The starting design is an antibody Fv set against a mostly helical face of the chaperone-modulator protein CbpM from Providencia.

Target: MEQFAPLTIVDFCVHTGLIEDELYEIVGLGIVQPIEMNNQWLFDEQSIIIVKRAVRLYHELEIDWPGIAMAINLLDQNEILRRENEILRLQLGRFID

Starting design: VH: EVQLQESGPGLVKPGGSLSLSCAASGFPFNQYAMSWVRQTPERGLEWVAYIKPINNTTYAPSTVKGRFTVSRDNAKNTLYLQMNSLTSEDTAVYYCAAKDVLWKGGFNYWGQGTLVTVSS VL: DIQMTQSPASLSASVGDRVTITCRASENVAFWVAWYQQKPGKSPKLLVYNADELEEGVPSRFSGSGSGTDFSLTISSLQPEDFATYYCQHYYDKTITFGSGTKLEIK

Predicted starting complex, target first:
């Protein structure tokens, strides 16, 4: 599938298991950014990926949505740092080997 | 290296009790949700207990609710299952399973299983 | 409890075949489905989680799809090591149920 048709709020909630109030909250927290078109929100494939992760963490960690927003930011920062560390270790290996 | 090792096999009479343990190593145990899953040829895989990583919230299916109690000791990296009021329907291979709640949506580590037999 | 109805119960196929196994949930489970492979005498192995996300180290010939109540696991080109029993599983909050399994046999 080369293109993903954006989902409305209702279809997105069915797909992700969110209720609408939760979706409004996580958009307001910046966890996901909808496409605003003609006074409605549309959600693309990237939005599904982001929100599936957020919803899973919400149910597994039992912390509120503001805490989930912070946890996602920290996990993303951790992954960036891990990748940078790997690159630096490979560069150091050039000088040691 | 990740390892999950269930306690040895057990033989129990109907109405009896048995405790299982699962020793974990090679991964950050307190970040993993844990489960007990049992299996027979007739019923396949059946979840019997789930425990969250930190707050120790537990869930169990109606088939074993009130008879089975799951617990964990994060300091010892050990999962436990207390089984009471056992019947022949509880005879199965019992697996210890672990789910990385930060990065995965399924049980990515499994023990080798231990046989529990309930018979007179 | 949510039931997972898995079909077929058994399937015969040849190396190189494309096979699809299906699983239907009795209630909407959104994307909360995983798929496992189990060989005789071995523990289950996670293949797919969150309906369509492939576990590390699992060959790309495996794929999952679906949302809501209807889910599938597809093996695009069957290999000799893929003959096993496959289980679907929902892990929607508070409850977990496995399907009854699909035994995939060599034709």

Residues are numbered sequentially along each chain, not by an antibody scheme. Every structure and binding outcome here comes from a computer prediction, not a measurement.

The heavy chain meets the target's acidic residues: heavy-chain Y50 and K99 engage E60, while heavy-chain K52 and its CDR-H2 neighbours engage E62. The CDR-H3 backbone hydrogen-bonds to target R56, and the loop's tip covers L75. Light-chain F31 and W32 lie across target T16, K52, V55, R56 and H59, and light-chain D52 pairs with target K52.

## Step 1: light-chain F31

F31→Q, in CDR-L1, is predicted to be damaging. The phenyl ring spans target T16, K52 and V55, whereas glutamine reaches only K52. Hydrogen bonds from the light-chain N50 backbone to target K52 and from heavy-chain N55 to target E62 also disappear. A flexible amide probably covers this patch poorly.

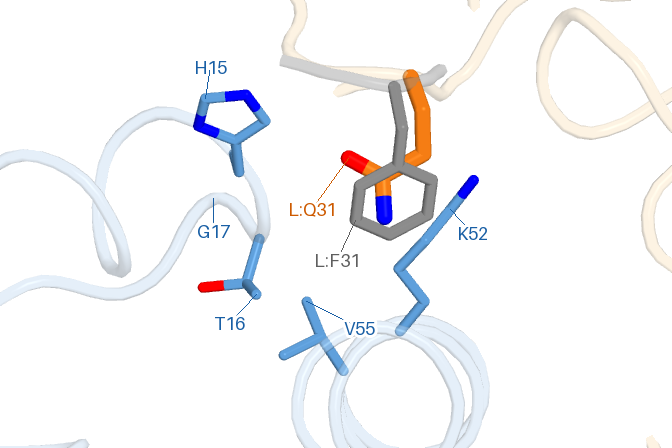
Light-chain F31→Q beside target T16, K52 and V55, with the old side chain gray, the new one orange and target residues blue. Here and below, any dashes link polar atoms that lie close in one sampled model; a bond that most other predictions lack is treated as absent in the text.

## Step 2: light-chain Y91

Y91→D, in CDR-L3, brings a predicted gain. Tyrosine has no stable contact, but aspartate forms a salt bridge with target R56. CDR-H3 rearranges its backbone bonds: heavy-chain V101, L102 and K104 release R56, G105 takes it up, and L102 turns to target R53. The new charge pair plausibly outweighs heavy-chain K99 now lying near the like-charged R56. This becomes the best design so far.

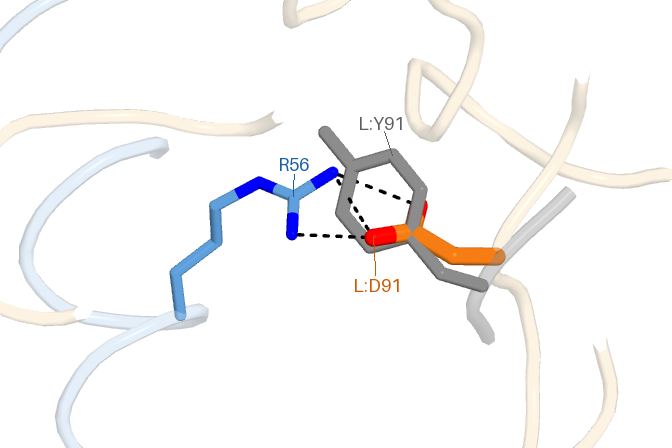
Light-chain Y91→D with target R56.

## Step 3: light-chain N50

N50→T, in CDR-L2, is expected to hurt. In the best design so far, asparagine hydrogen-bonds to target R56 and, through its backbone, to target K52. Threonine keeps only the backbone bond, and heavy-chain L102 and W103 lose target R53. The branched side chain may fit less well beside the arginine.

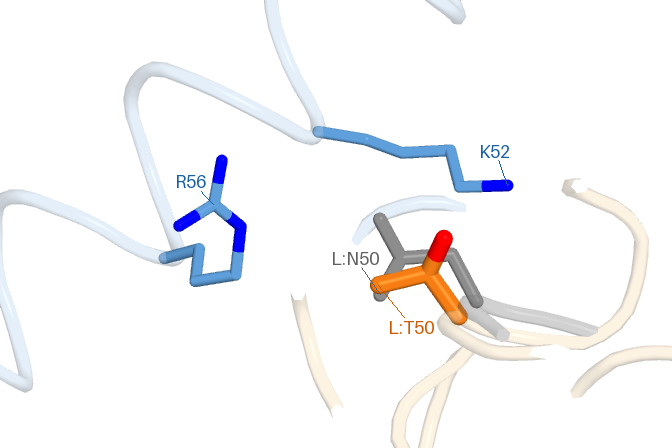
Light-chain N50→T near target K52 and R56.

## Step 4: light-chain W32

W32→Y, in CDR-L1, is predicted to be tolerated. Tryptophan rests against target R56 and H59, and tyrosine retains only R56. A smaller ring against the arginine seems sufficient, though it offers no advantage, so tryptophan stays.

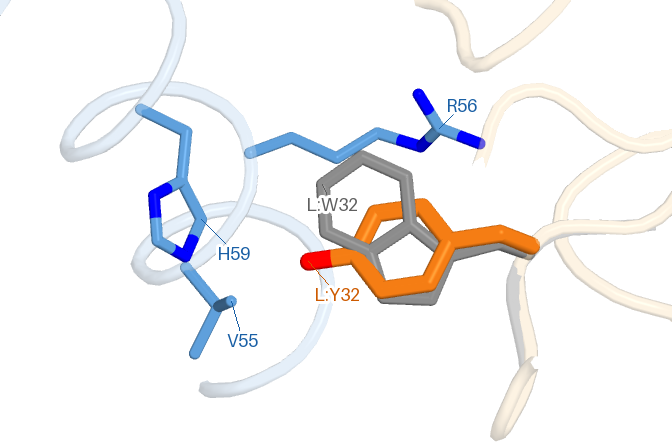
Light-chain W32→Y beside target V55, R56 and H59.

## Step 5: light-chain W32

With W32→D, the design is less likely to bind, by the model. Aspartate holds neither target R56 nor H59, and the CDR-H3 backbone bonds shift back toward their starting pattern. Despite the nearby arginine, this position appears to need a broad surface more than a negative charge.

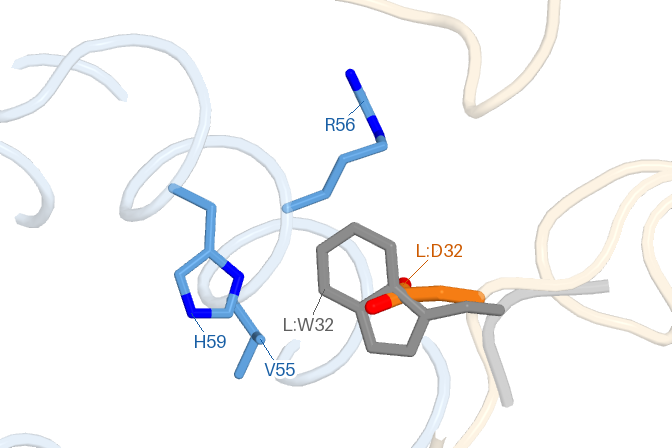
Light-chain W32→D beside target V55, R56 and H59.

## Step 6: heavy-chain K104

K104→G, in CDR-H3, leaves the prediction essentially unchanged. Lysine only grazes target R56, as does glycine, so the side chain probably contributes little. The swap is not kept.

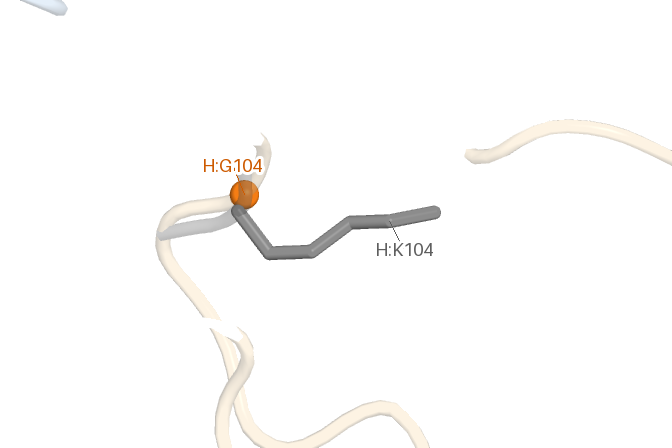
Heavy-chain K104→G, with no target residue near enough to be drawn.

## Step 7: light-chain N50

For N50→E, the predicted effect is negative. Glutamate keeps the backbone bond to target K52 and replaces the hydrogen bond to R56 with a salt bridge. However, CDR-H3 reverts to its starting backbone bonds, losing those of heavy-chain L102 to target R53 and G105 to R56. With light-chain D91 already paired to this arginine, another acid may add little.

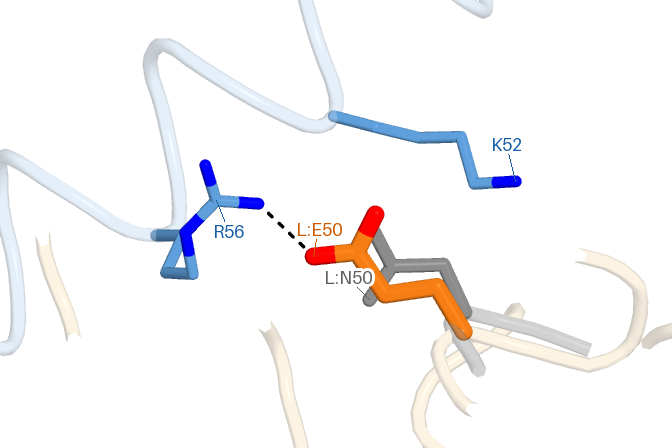
Light-chain N50→E near target K52 and R56.

## Step 8: heavy-chain G105

G105→W, in CDR-H3, is neutral in the prediction and is not adopted. Glycine's backbone bond to target R56 gives way to an indole lying against R53, R56 and L57, while heavy-chain L102 loses its bond to R53. The added surface may roughly offset the lost hydrogen bonds.

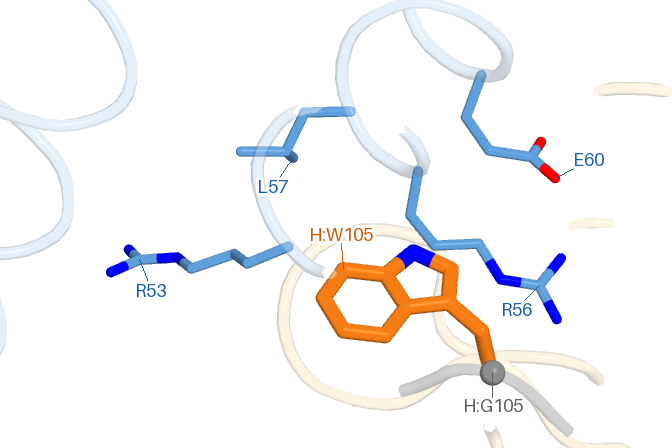
Heavy-chain G105→W among target R53, R56, L57 and E60.

## Step 9: light-chain W32

W32→F is expected neither to help nor to hurt. Phenylalanine preserves the contacts with target R56 and H59 and adds V55, although heavy-chain L102 lets go of target R53. Tryptophan remains, but the series suggests that an aromatic ring matters more here than which ring it is.

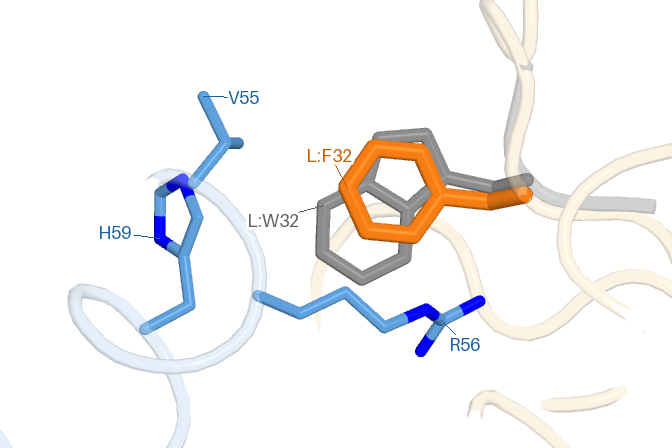
Light-chain W32→F against target V55, R56 and H59.

## Step 10: light-chain N50

N50→Y gives a large predicted loss. The ring leans on target R56, but the hydrogen bonds to that residue and to target K52 vanish. Heavy-chain L102 also loses target R53 and L75, and W103 loses R53. Such bulk probably disturbs the seating of both chains.

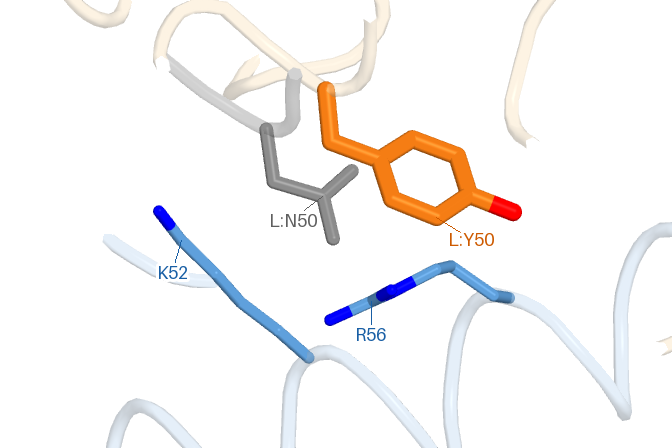
Light-chain N50→Y near target K52 and R56.

## Step 11: light-chain F31

F31→I is predicted to be severely damaging. Isoleucine touches target T16 and K52 but misses V55, and backbone bonds from light-chain N50 and heavy-chain L102 and G105 are lost. Glutamine also misses V55, which suggests that the flat ring's reach counts for more than hydrophobicity alone.

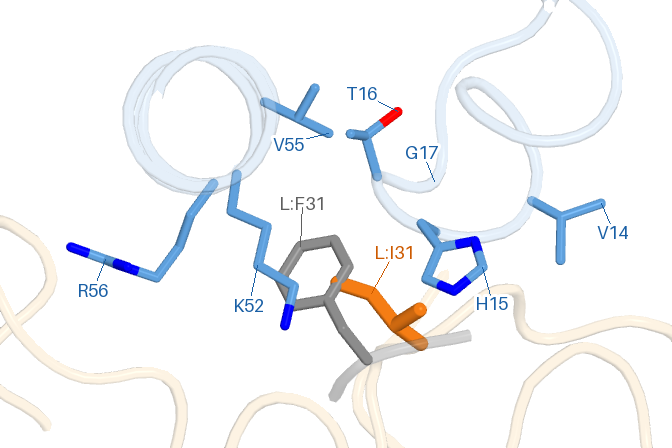
Light-chain F31→I with nearby target residues, including T16, K52 and V55.

## Step 12: light-chain N50

N50→H makes binding less likely, by the model. Histidine retains the hydrogen bonds to target K52 and R56 and nestles against both, so its own contacts do not explain the result. The bonds of heavy-chain L102 to target R53 and G105 to R56 disappear, hinting at a cost elsewhere.

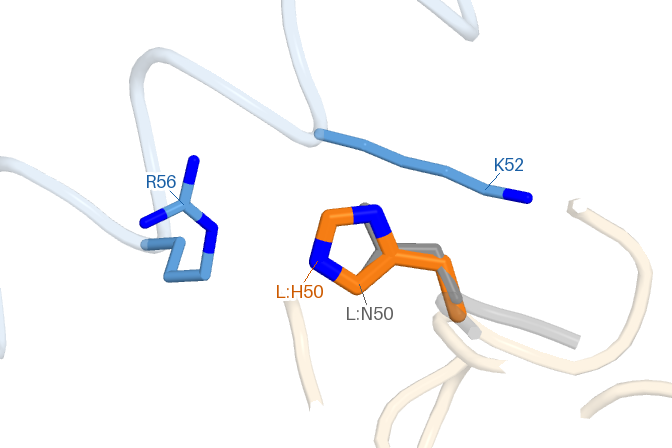
Light-chain N50→H near target K52 and R56.

## Step 13: heavy-chain W103

W103→Y, at the tip of CDR-H3, is tolerated in the model, without being carried forward. Tryptophan touches target R53 and L75, and tyrosine only R53. The lost contact seems dispensable, perhaps because heavy-chain L102 still covers L75.

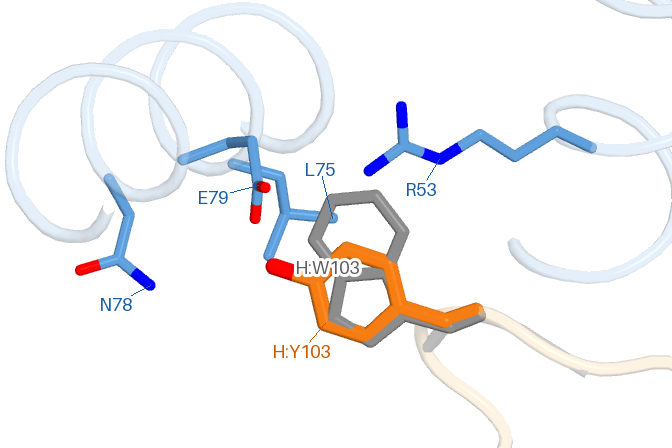
Heavy-chain W103→Y near target R53, L75, N78 and E79.

## Step 14: light-chain N50

N50→D results in a predicted loss. Aspartate keeps the backbone bond to target K52 and forms a salt bridge with R56, yet heavy-chain L102 and G105 again lose their backbone bonds. Since even this near match in shape falls short, the site seems to prefer both asparagine's geometry and its neutral amide.

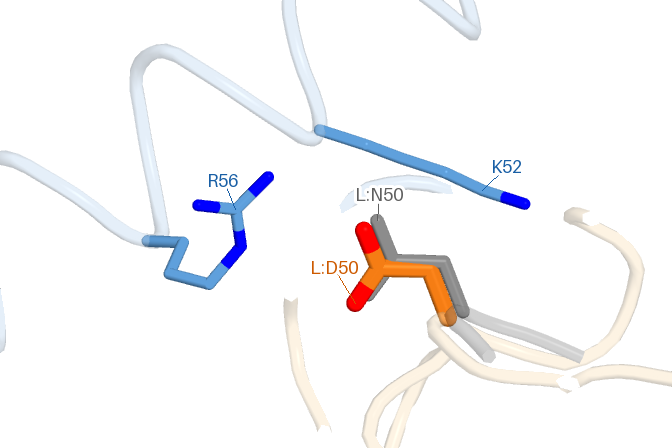
Light-chain N50→D near target K52 and R56.

## Step 15: heavy-chain G105

G105→R is expected to hurt badly. The backbone bond to target R56 goes, and arginine finds no lasting contact of its own. Heavy-chain L102 loses target R53, and heavy-chain K52 sits less snugly against target E62. Because bulky tryptophan is tolerated, charge is a likelier cause than size.

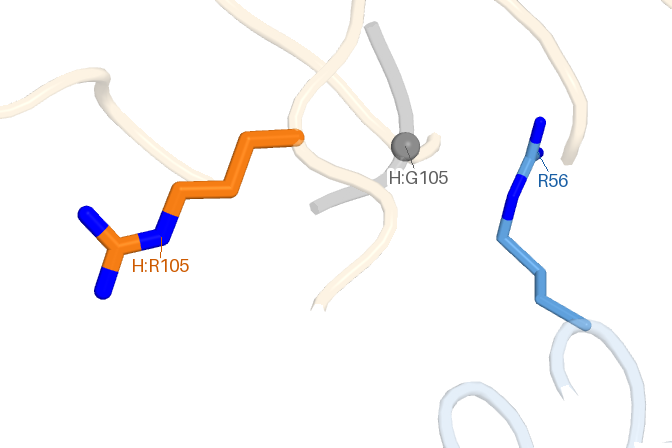
Heavy-chain G105→R with target R56.

## Step 16: light-chain A30

A30→Y, in CDR-L1, is predicted to be advantageous. Alanine merely brushes target H15 and G17, whereas tyrosine lies over T16 and G17, where a helix runs into a loop. Light-chain E53 also gains contact with target I49 and a salt bridge to target K52. Glycine leaves backbone exposed, which probably suits a flat ring. The swap joins light-chain D91 in the best design so far.

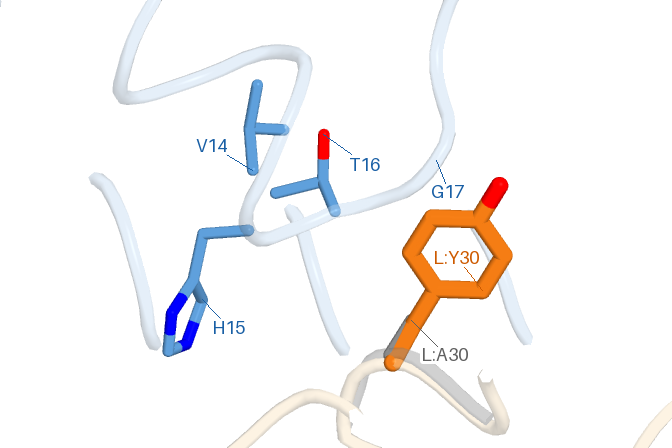
Light-chain A30→Y beside target V14, H15, T16 and G17.

## Step 17: heavy-chain K104

K104→G, now with light-chain Y30 present, has no appreciable predicted effect. Either residue only skims target R56, and a new contact between light-chain W32 and target V55 brings no evident benefit. Lysine is retained, though its side chain again looks unimportant.

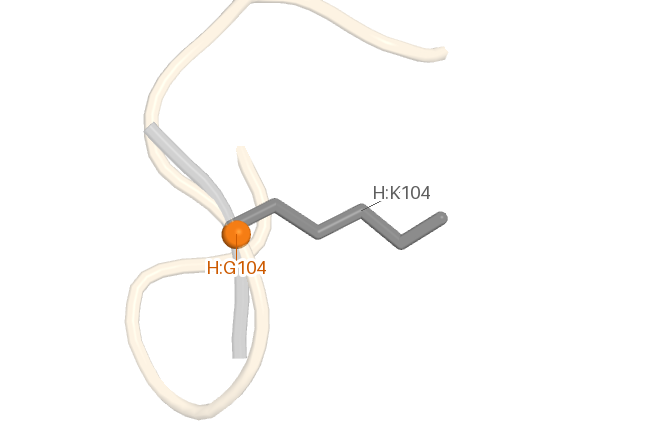
Heavy-chain K104→G, with no target residue within drawing range.

## Step 18: heavy-chain G105

For G105→E, the predicted effect is strongly negative. Glutamate keeps the backbone bond to target R56 and adds close contact and a salt bridge, while light-chain F31 also reaches R56. Heavy-chain L102 loses its bond to target R53, but that also happens in tolerated swaps, so the contacts leave the result unexplained. Given the arginine result, a charge of either sign may be hard to bury here.

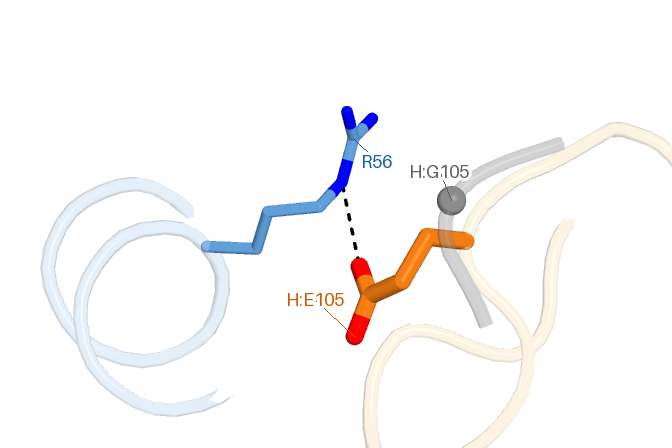
Heavy-chain G105→E with target R56.

## What the target asks of a binder

The best design overall carries light-chain Y91→D + A30→Y and is far more likely to bind than the starting design, by the model.

Final design: VH: EVQLQESGPGLVKPGGSLSLSCAASGFPFNQYAMSWVRQTPERGLEWVAYIKPINNTTYAPSTVKGRFTVSRDNAKNTLYLQMNSLTSEDTAVYYCAAKDVLWKGGFNYWGQGTLVTVSS VL: DIQMTQSPASLSASVGDRVTITCRASENVYFWVAWYQQKPGKSPKLLVYNADELEEGVPSRFSGSGSGTDFSLTISSLQPEDFATYYCQHDYDKTITFGSGTKLEIK

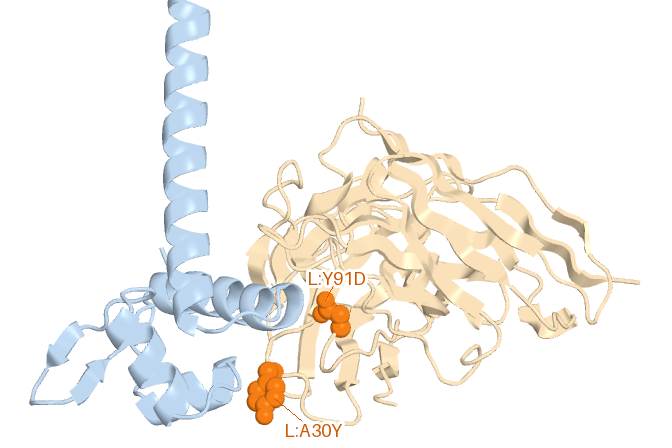
The final complex, with the target pale blue, the binder pale orange and the side chains that differ from the start as orange spheres.

The predictions favor an interface centred on target R56, with an aspartate at light-chain 91, an asparagine at light-chain 50, an aromatic ring at light-chain 32 and a backbone bond from heavy-chain G105. Beside it, they favor tyrosine at light-chain 30 over target T16 and G17, and phenylalanine at light-chain 31 reaching V55.

Charge pairs flank this centre in the model: light-chain D52 and E53 meet target K52, and heavy-chain K99 and K52 meet target E60 and E62, though none of these is varied. Heavy-chain L102 and W103 cover target R53 and L75, with tyrosine acceptable at 103 and glycine at 104.

The predictions disfavor giving up the rings at light-chain 31 and 32, every tested replacement of light-chain N50, and either charge at heavy-chain 105. A salt bridge to target R56 is expected to help from light-chain 91, but acids that form one from light-chain 50 or heavy-chain 105 are expected to hurt, so placement matters as much as opposite charge.